Nanobody design against a Bacteroidota toxin

The target was a toxin from Bacteroidota, or possibly one domain of it: MTKDIVQSFLDDFKVKMMILDIVFLNNRVKNAQTLALLEIPVSKQKQIIEELAIENYSEGPIEDTNFVGSPLWVFGKSIKGHELYIKISMGLPNRSTICISFHIAEFPINYPLK

The starting nanobody, numbered sequentially along its chain, was: QVQLQESGGGLVQSGGSLRLSCAASRNTSDINFFGWYRQAPGNQRELVASIFGSSFTEYVDSVKGRFTISRDIAENTVYLQMNSLNPEDTAVYYCKGTIVLKGKAESYWGKGTQVTVSS

A model of the two together, with the target as the first chain:
């Protein structure tokens, strides 16, 4: 049941991202520092989001404490030998999806579906 | 290639209800997005309600609680149930479908159906 919910979210998120694009909050210090350290171009960020699977799931849906318009979902993924903390949201109706967090994890990420 | 055909429009009293249908051609079973849009004279076409994937729905604020989008996957048909209609809902309503295949999105529009709400 939990796997089906996460898979449905990922499928729906990726369709919305494909149609309305995704915004990365790369002005946030941790995100900017991670992109610089790992030399990740913006085009690669979208590819990384496209590659998220249920095994990358960590937490969500959680309350929209970032006020981006929809519940928050947390994933983790190893990129260039570092574990990245990724937090995404569907955003507002008829607006882009949003990636709020895209940075090296400060604490180990738990993967309940792995 | 997908053809979309709207139906169910018409004239209705303020406070009334209508149900719009959007039937897809039988050449498509993999439509990943459906949206209902509307355009009043002199205005731009605007989103009203949408379904992404199988079940994720979104509504613009002006129709939340009054309109419901739903999908019958077996019949490749999407519905818009419109309740508590008011004259500001008067518009041509369009169905949009989008297929995402191999990382490429292609969108298709219906011809529209007129909804007129009298005061």
């Amino acid at each position: 049941m939990t796997k089906d919910i996460v898979q449905s979210f990922l499928d729906d998120f990726k369709v919305k991202m494909m149609i309305l694009d995704i915004v990365f909050l790369n002005n946030r210090v941790k995100n900017a520092q991670t992109l610089a350290l790992l030399e990740i171009p913006v085009s690669k960020q979208k590819q990384i989001i496209e590659e998220l699977a249920i095994e990358n799931y960590s937490e969500g849906p959680i309350e929209d404490t970032n006020f981006v318009g929809s519940p928050l979902w947390v994933f983790g993924k190893s990129i260039k030998g570092h574990e990245l903390y990724i937090k995404i949201s569907m955003g507002l109706p008829n607006r882009s999806t949003i990636c709020i967090s895209f940075h090296i994890a400060e604490f180990p990420i738990n993967y309940p579906l792995k | 290639q997908v053809q979309l055909q709207e139906s169910g429009g018409g004239l209705v009293q303020s406070g009334g209800s209508l149900r719009l249908s959007c039937a897809a051609s039988r050449n498509t079973s993999d439509i990943n997005f459906f949206g209902w849009y509307r355009q009043a004279p002199g205005n731009q076409r605007e989103l009203v309600a949408s379904i992404f994937g199988s079940s994720f729905t979104e509504y613009v604020d002006s129709v939340k609680g009054r309109f419901t989008i739903s999908r019958d996957i077996a019949e490749n048909t999407v519905y818009l149930q419109m309740n508590s209609l008011n004259p500001e809902d008067t518009a041509v309503y369009y169905c949009k479908g989008t297929i995402v295949l191999k990382g490429k999105a292609e969108s298709y529009w219906g011809k529209g159906t007129q909804v007129t709400v009298s005061s």

All structures and binding effects described here are computed predictions, and none was measured in an experiment.

1. Mutating E to R at position 58, in the nanobody's CDR2, was predicted to diminish binding sharply. In the parent, the best design so far, E58 formed a salt bridge with target K16 and lay against P93 in a target loop. The variant could not be placed reliably, probably because arginine removed that bridge and set one positive charge beside another.

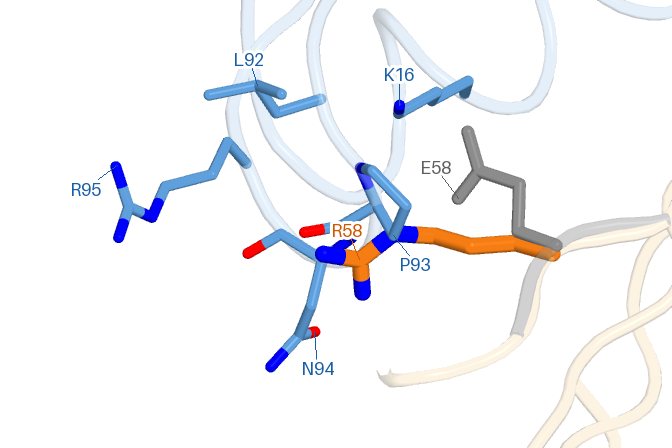
E to R at position 58, laid onto the parent's pose near target K16, P93 and N94, with the old side chain gray, the new one orange and target residues blue. Only one of the repeated predictions is pictured each time, with dashes for its possible hydrogen bonds; the discussion ignores those that don't recur across predictions.

2. With E to L at position 58, the modelled interaction got much weaker, and no dependable pose emerged. Leucine carries no charge to repel target K16, but it cannot pair with it either. Losing the carboxylate therefore seemed costly enough by itself.

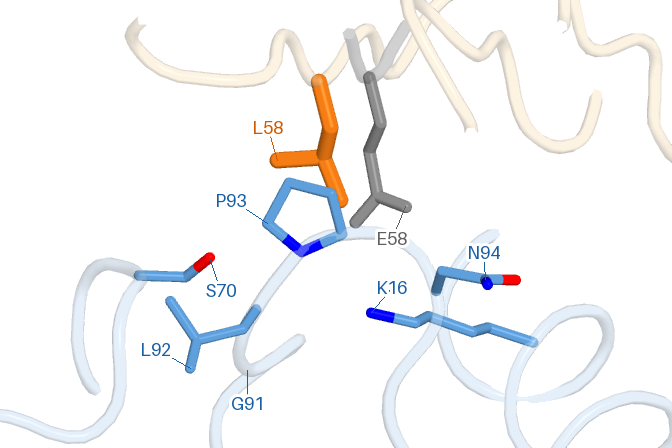
E to L at position 58, with target K16, L92, P93 and N94.

3. Changing F to V at position 56, also in CDR2, was expected to hurt badly. The parent's ring rested on target D12, in a helix, and M90, in a loop. The variant's position on the toxin was uncertain. Valine is hydrophobic too, but probably too short to span those residues.

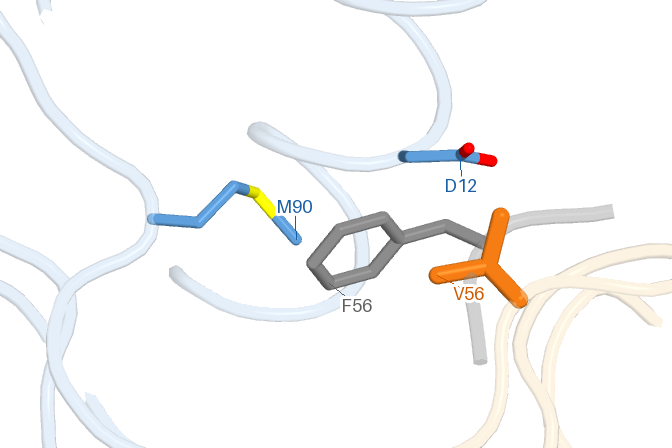
F to V at position 56, with target D12 and M90.

4. The variant with F to E at position 52 was predicted to bind far more weakly. This CDR2 phenylalanine had covered target V15 and K16, and without it the complex had no convincing arrangement. A glutamate might in principle pair with the lysine, but here it presumably traded useful nonpolar surface for a charge that was costly to bury.

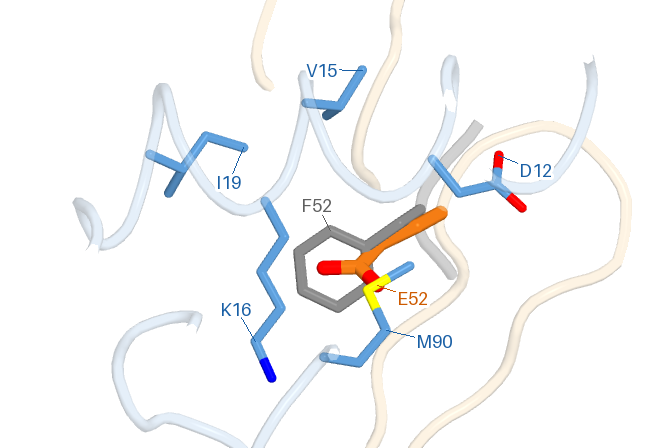
E replacing F at position 52, laid onto the parent's pose beside target V15, K16 and I19.

5. Mutating F to Y at position 33, in CDR1, was predicted to boost binding greatly. Both rings leaned on target I19, so the contacts did not explain the gain. Tyrosine preserves the aromatic face and adds a hydroxyl, which may have suited a partly exposed position. This variant became the parent.

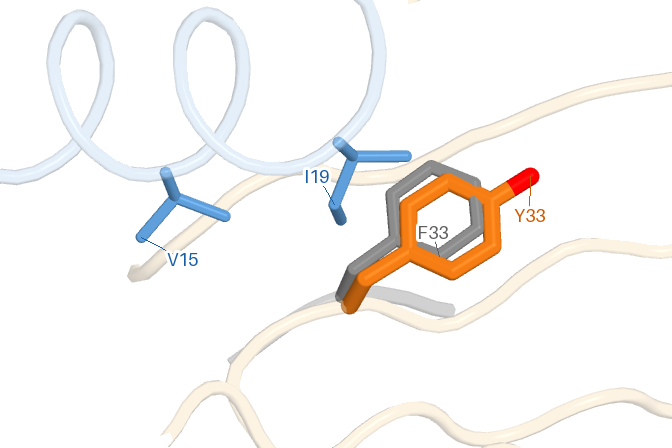
F to Y at position 33, with target V15 and I19.

6. For F to N at position 56, the modelled interaction got far weaker. In the current parent, F56 lay against target D12 and M90 and hydrogen bonded to D12 through its backbone. Asparagine has the same backbone, yet the variant found no reliable pose. Taken with valine, this suggested that the large ring mattered.

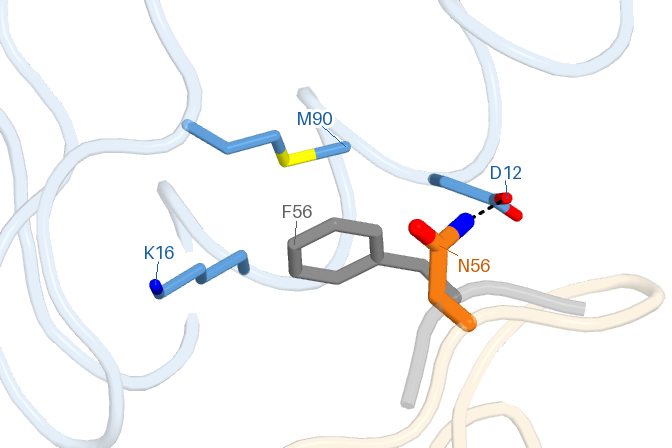
F to N at position 56, with target D12, K16 and M90.

7. Three CDR2 mutations together, F to D at position 52, S to F at position 54 and Y to F at position 59, were expected to hurt severely. In the parent, F52 covered target V15, K16, I19 and L20, S54 hydrogen bonded to S8 and D12, and Y59 only grazed P93. The variant could not be placed with confidence. An acid at 52 had already been damaging alone, but the three effects could not be separated.

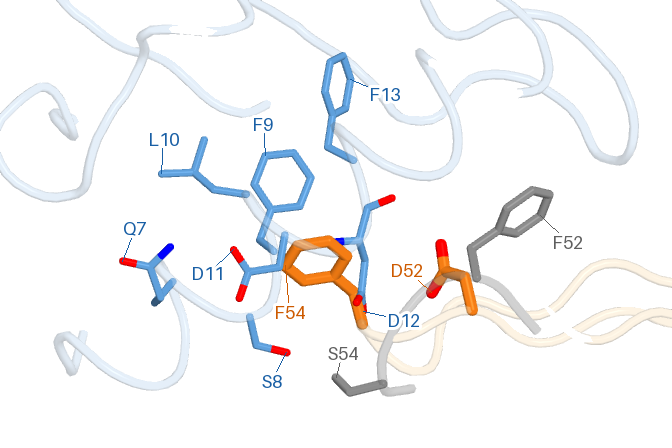
F to D at position 52 and S to F at position 54, laid onto the parent's pose near target S8, D11 and D12.

8. The variant with F to Y at position 56 was predicted to bind more tightly. Tyrosine kept the packing against target D12 and M90 and the backbone hydrogen bond to D12, while the nanobody's S54 lost its hydrogen bond to target S8. No new contact accounted for the gain, although a ring with a polar tip plausibly suits this mixed surface. Y56 was carried forward alongside Y33.

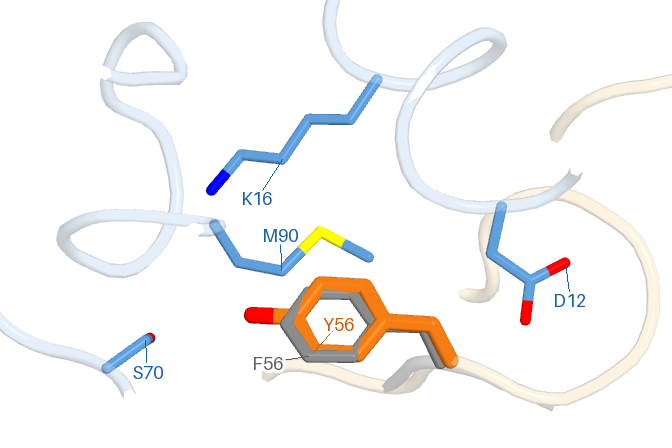
F to Y at position 56, with target D12, K16, S70 and M90.

9. Changing A to K at position 105, in CDR3, was predicted to diminish binding. Alanine had made no lasting contact, whereas lysine lay against target I19 and hydrogen bonded to its backbone. The nanobody's N32 shifted from target V15 to M18, and its F52 and E58 gained packing on I19 and K16, respectively. In CDR2, however, S54 lost its backbone hydrogen bond to target D12, and S55 its bond to S8. Those losses may have outweighed the additions.

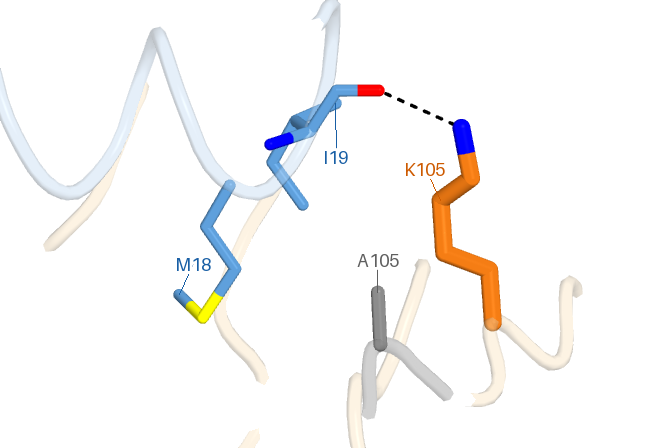
A to K at position 105, with target M18 and I19.

10. With E to A at position 58, the modelled interaction got much weaker. The parent's glutamate paired with target K16, touched P93 and hydrogen bonded to the backbone of N94, tying the helix to the loop. The alanine variant had no trustworthy pose. Since alanine is too small to crowd anything, the missing glutamate interactions were the likely cause.

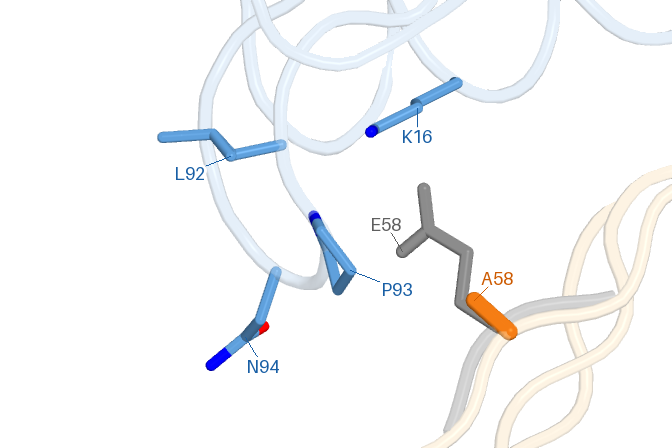
E to A at position 58, laid onto the parent's pose near target K16, P93 and N94.

11. Mutating V to F at position 100, in CDR3, was expected to hurt considerably. Valine sat against target M18 and I19, and phenylalanine reached V15 as well. The nanobody's E58 gained packing on target K16, but its S55 lost the hydrogen bonds to S8 and D12. The bulky ring may have nudged the nanobody enough to loosen CDR2.

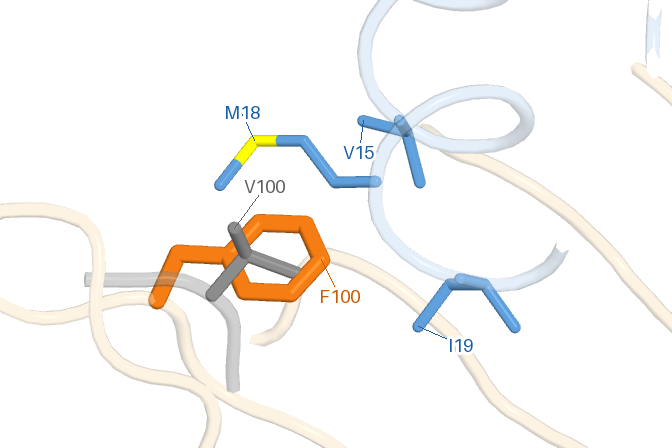
V to F at position 100, with target V15, M18 and I19.

12. A variant combining F to R at position 52, S to Y at position 54 and E to Y at position 58 was predicted to bind far more weakly. No reliable complex replaced the parent's, in which F52 covered target V15, K16 and L20, the S54 backbone bonded to D12, and E58 engaged K16, P93 and N94. Removing the salt bridge while bringing arginine near target K16 was probably unfavorable, though no single mutation could be blamed.

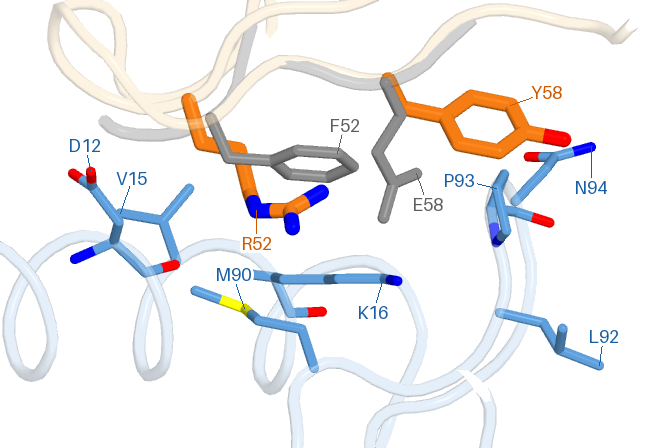
F to R at position 52 and E to Y at position 58, laid onto the parent's pose near target V15, K16, P93 and N94.

13. Together, Y to P at position 33, S to D at position 55 and Y to R at position 56 were predicted to diminish binding drastically. The nanobody adopted a different pose. Its residue 33 left target I19 for Q33 and L37, and its residue 56 left D12 and M90 for a salt bridge with E106. Its D55 made no steady contact, whereas serine had bonded to target S8 and D12. Losing both rings and putting an acid near D12 may have jointly undermined the original site.

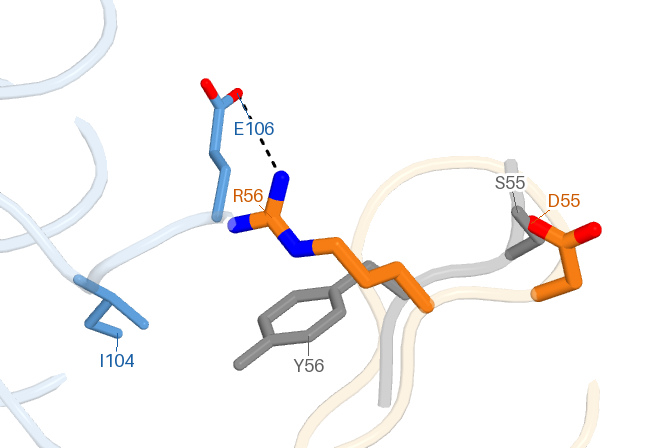
Y to R at position 56 and S to D at position 55, with the parent laid onto the new pose near target I104 and E106.

14. The modelled interaction got weaker with T to Y at position 98, in CDR3. Both side chains touched target I19. The nanobody's F52 also gained contact with I19, but its S55 lost the backbone hydrogen bond to target D12. As at position 100, a large ring seemed to disturb the fit of CDR2.

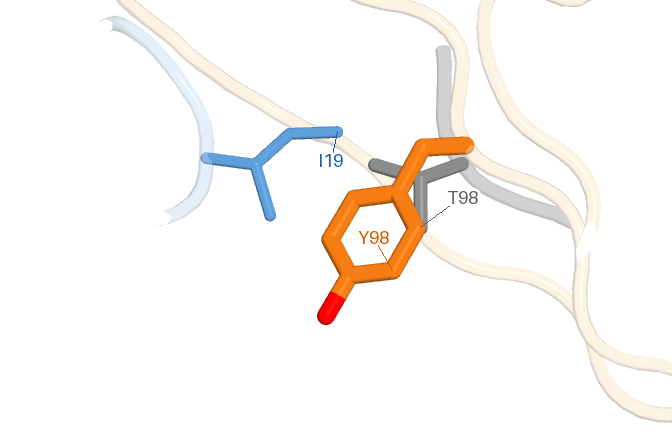
T to Y at position 98, with target I19.

15. Changing Y to M at position 33 was expected to hurt a great deal. Methionine still touched target I19, and the nanobody's F52 picked up contact there too, so the contacts offered no clear explanation. A flexible chain may have supported this patch less well than the rigid tyrosine ring.

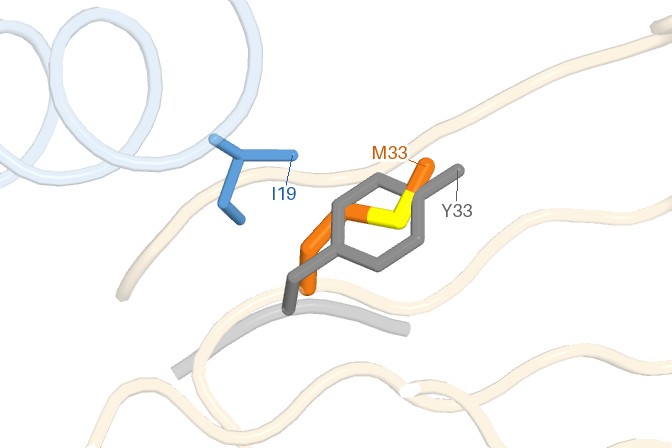
Y to M at position 33, with target I19.

16. The combination of S to R at position 54, T to I at position 98 and V to I at position 100 was predicted to boost binding. R54 kept the backbone hydrogen bond to target D12, lay along S8 and added salt bridges to D4 and D11, on the acidic stretch of the helix. I98 stayed on target I19, I100 added V15 to its contacts with M18 and I19, and F52 also reached I19. Charge pairing and modestly larger aliphatic side chains could both have contributed, but their shares were unknown. This variant became the parent.

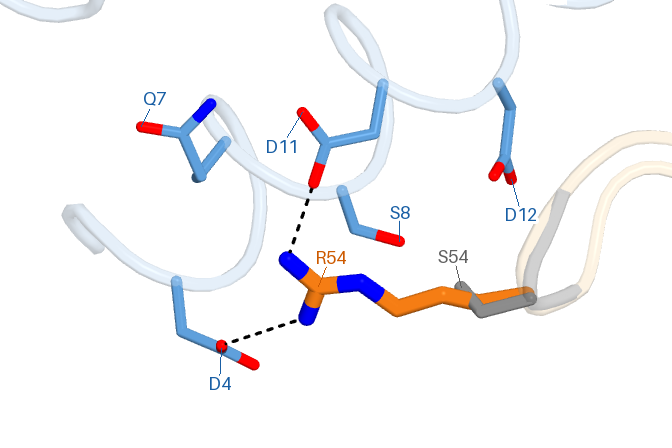
S to R at position 54, with target D4, S8, D11 and D12.

17. With R to D at position 54, the nanobody was predicted to bind much more weakly. The backbone hydrogen bond to target D12 survived, but the salt bridges to D4 and D11 and the contact with S8 disappeared. Aspartate probably also repelled these acidic residues. This supported a charge preference, without showing how much arginine had gained over serine.

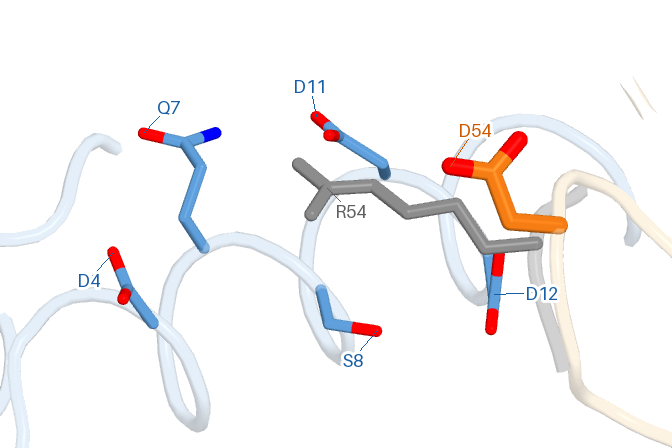
R to D at position 54, with target D4, S8, D11 and D12.

18. Mutating N to W at position 32, in CDR1, made the modelled interaction far weaker. Tryptophan touched target V15, as asparagine had, but the nanobody's I100 lost its contact with V15 and its R54 lost the salt bridge to D4. The large indole may have crowded the site and displaced better contacts.

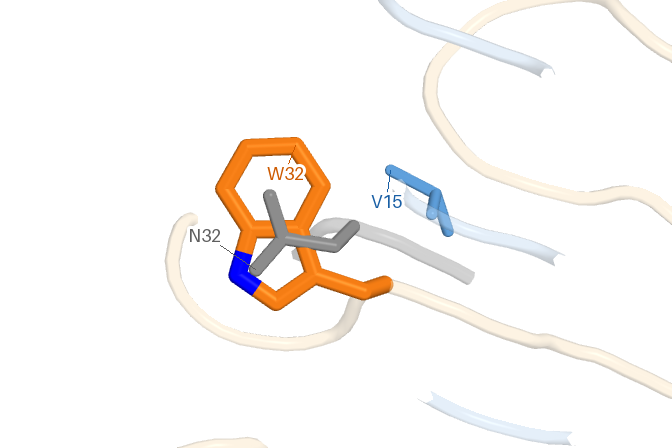
N to W at position 32, with target V15.

The best design overall was variant 16, which carried Y33, R54, Y56, I98 and I100. It had a confidently modelled interface and was predicted to bind far more tightly than the starting nanobody.

Its sequence was: QVQLQESGGGLVQSGGSLRLSCAASRNTSDINYFGWYRQAPGNQRELVASIFGRSYTEYVDSVKGRFTISRDIAENTVYLQMNSLNPEDTAVYYCKGIIILKGKAESYWGKGTQVTVSS

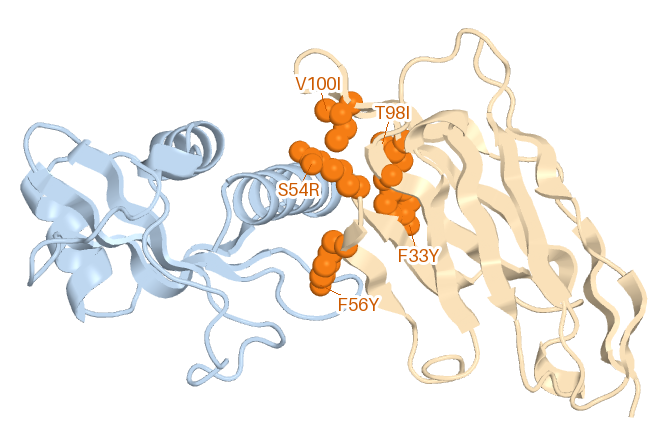
The final complex, with the target pale blue, the nanobody pale orange and the side chains that differ from the start as orange spheres.

The predictions favored a binder that matched the changing chemistry along the toxin's helix, with CDR2 carrying much of the interface. Opposite target D4 and D11 they favored arginine at 54 over aspartate, with nanobody residues 54 to 56 hydrogen bonding to D12. Opposite target K16 they favored glutamate at 58, which also reached P93 and N94, and every replacement tried there was strongly disfavored. Framework L47 provided further contact with target N94.

On the hydrophobic surface formed by target V15, M18, I19 and L20, the predictions favored phenylalanine at 52, tyrosine at 33 and medium-sized aliphatic residues at 98 and 100, although the isoleucines were tested only together with R54. Across target D12 and M90 they favored an aromatic ring at 56, preferably tyrosine. They disfavored charge at 52, small side chains at 56, methionine at 33, lysine at 105 and bulky rings at 32, 98 and 100. Added bulk at those last four positions came with lost CDR2 hydrogen bonds or salt bridges, which suggested that a new contact was worth little if it unsettled the existing ones.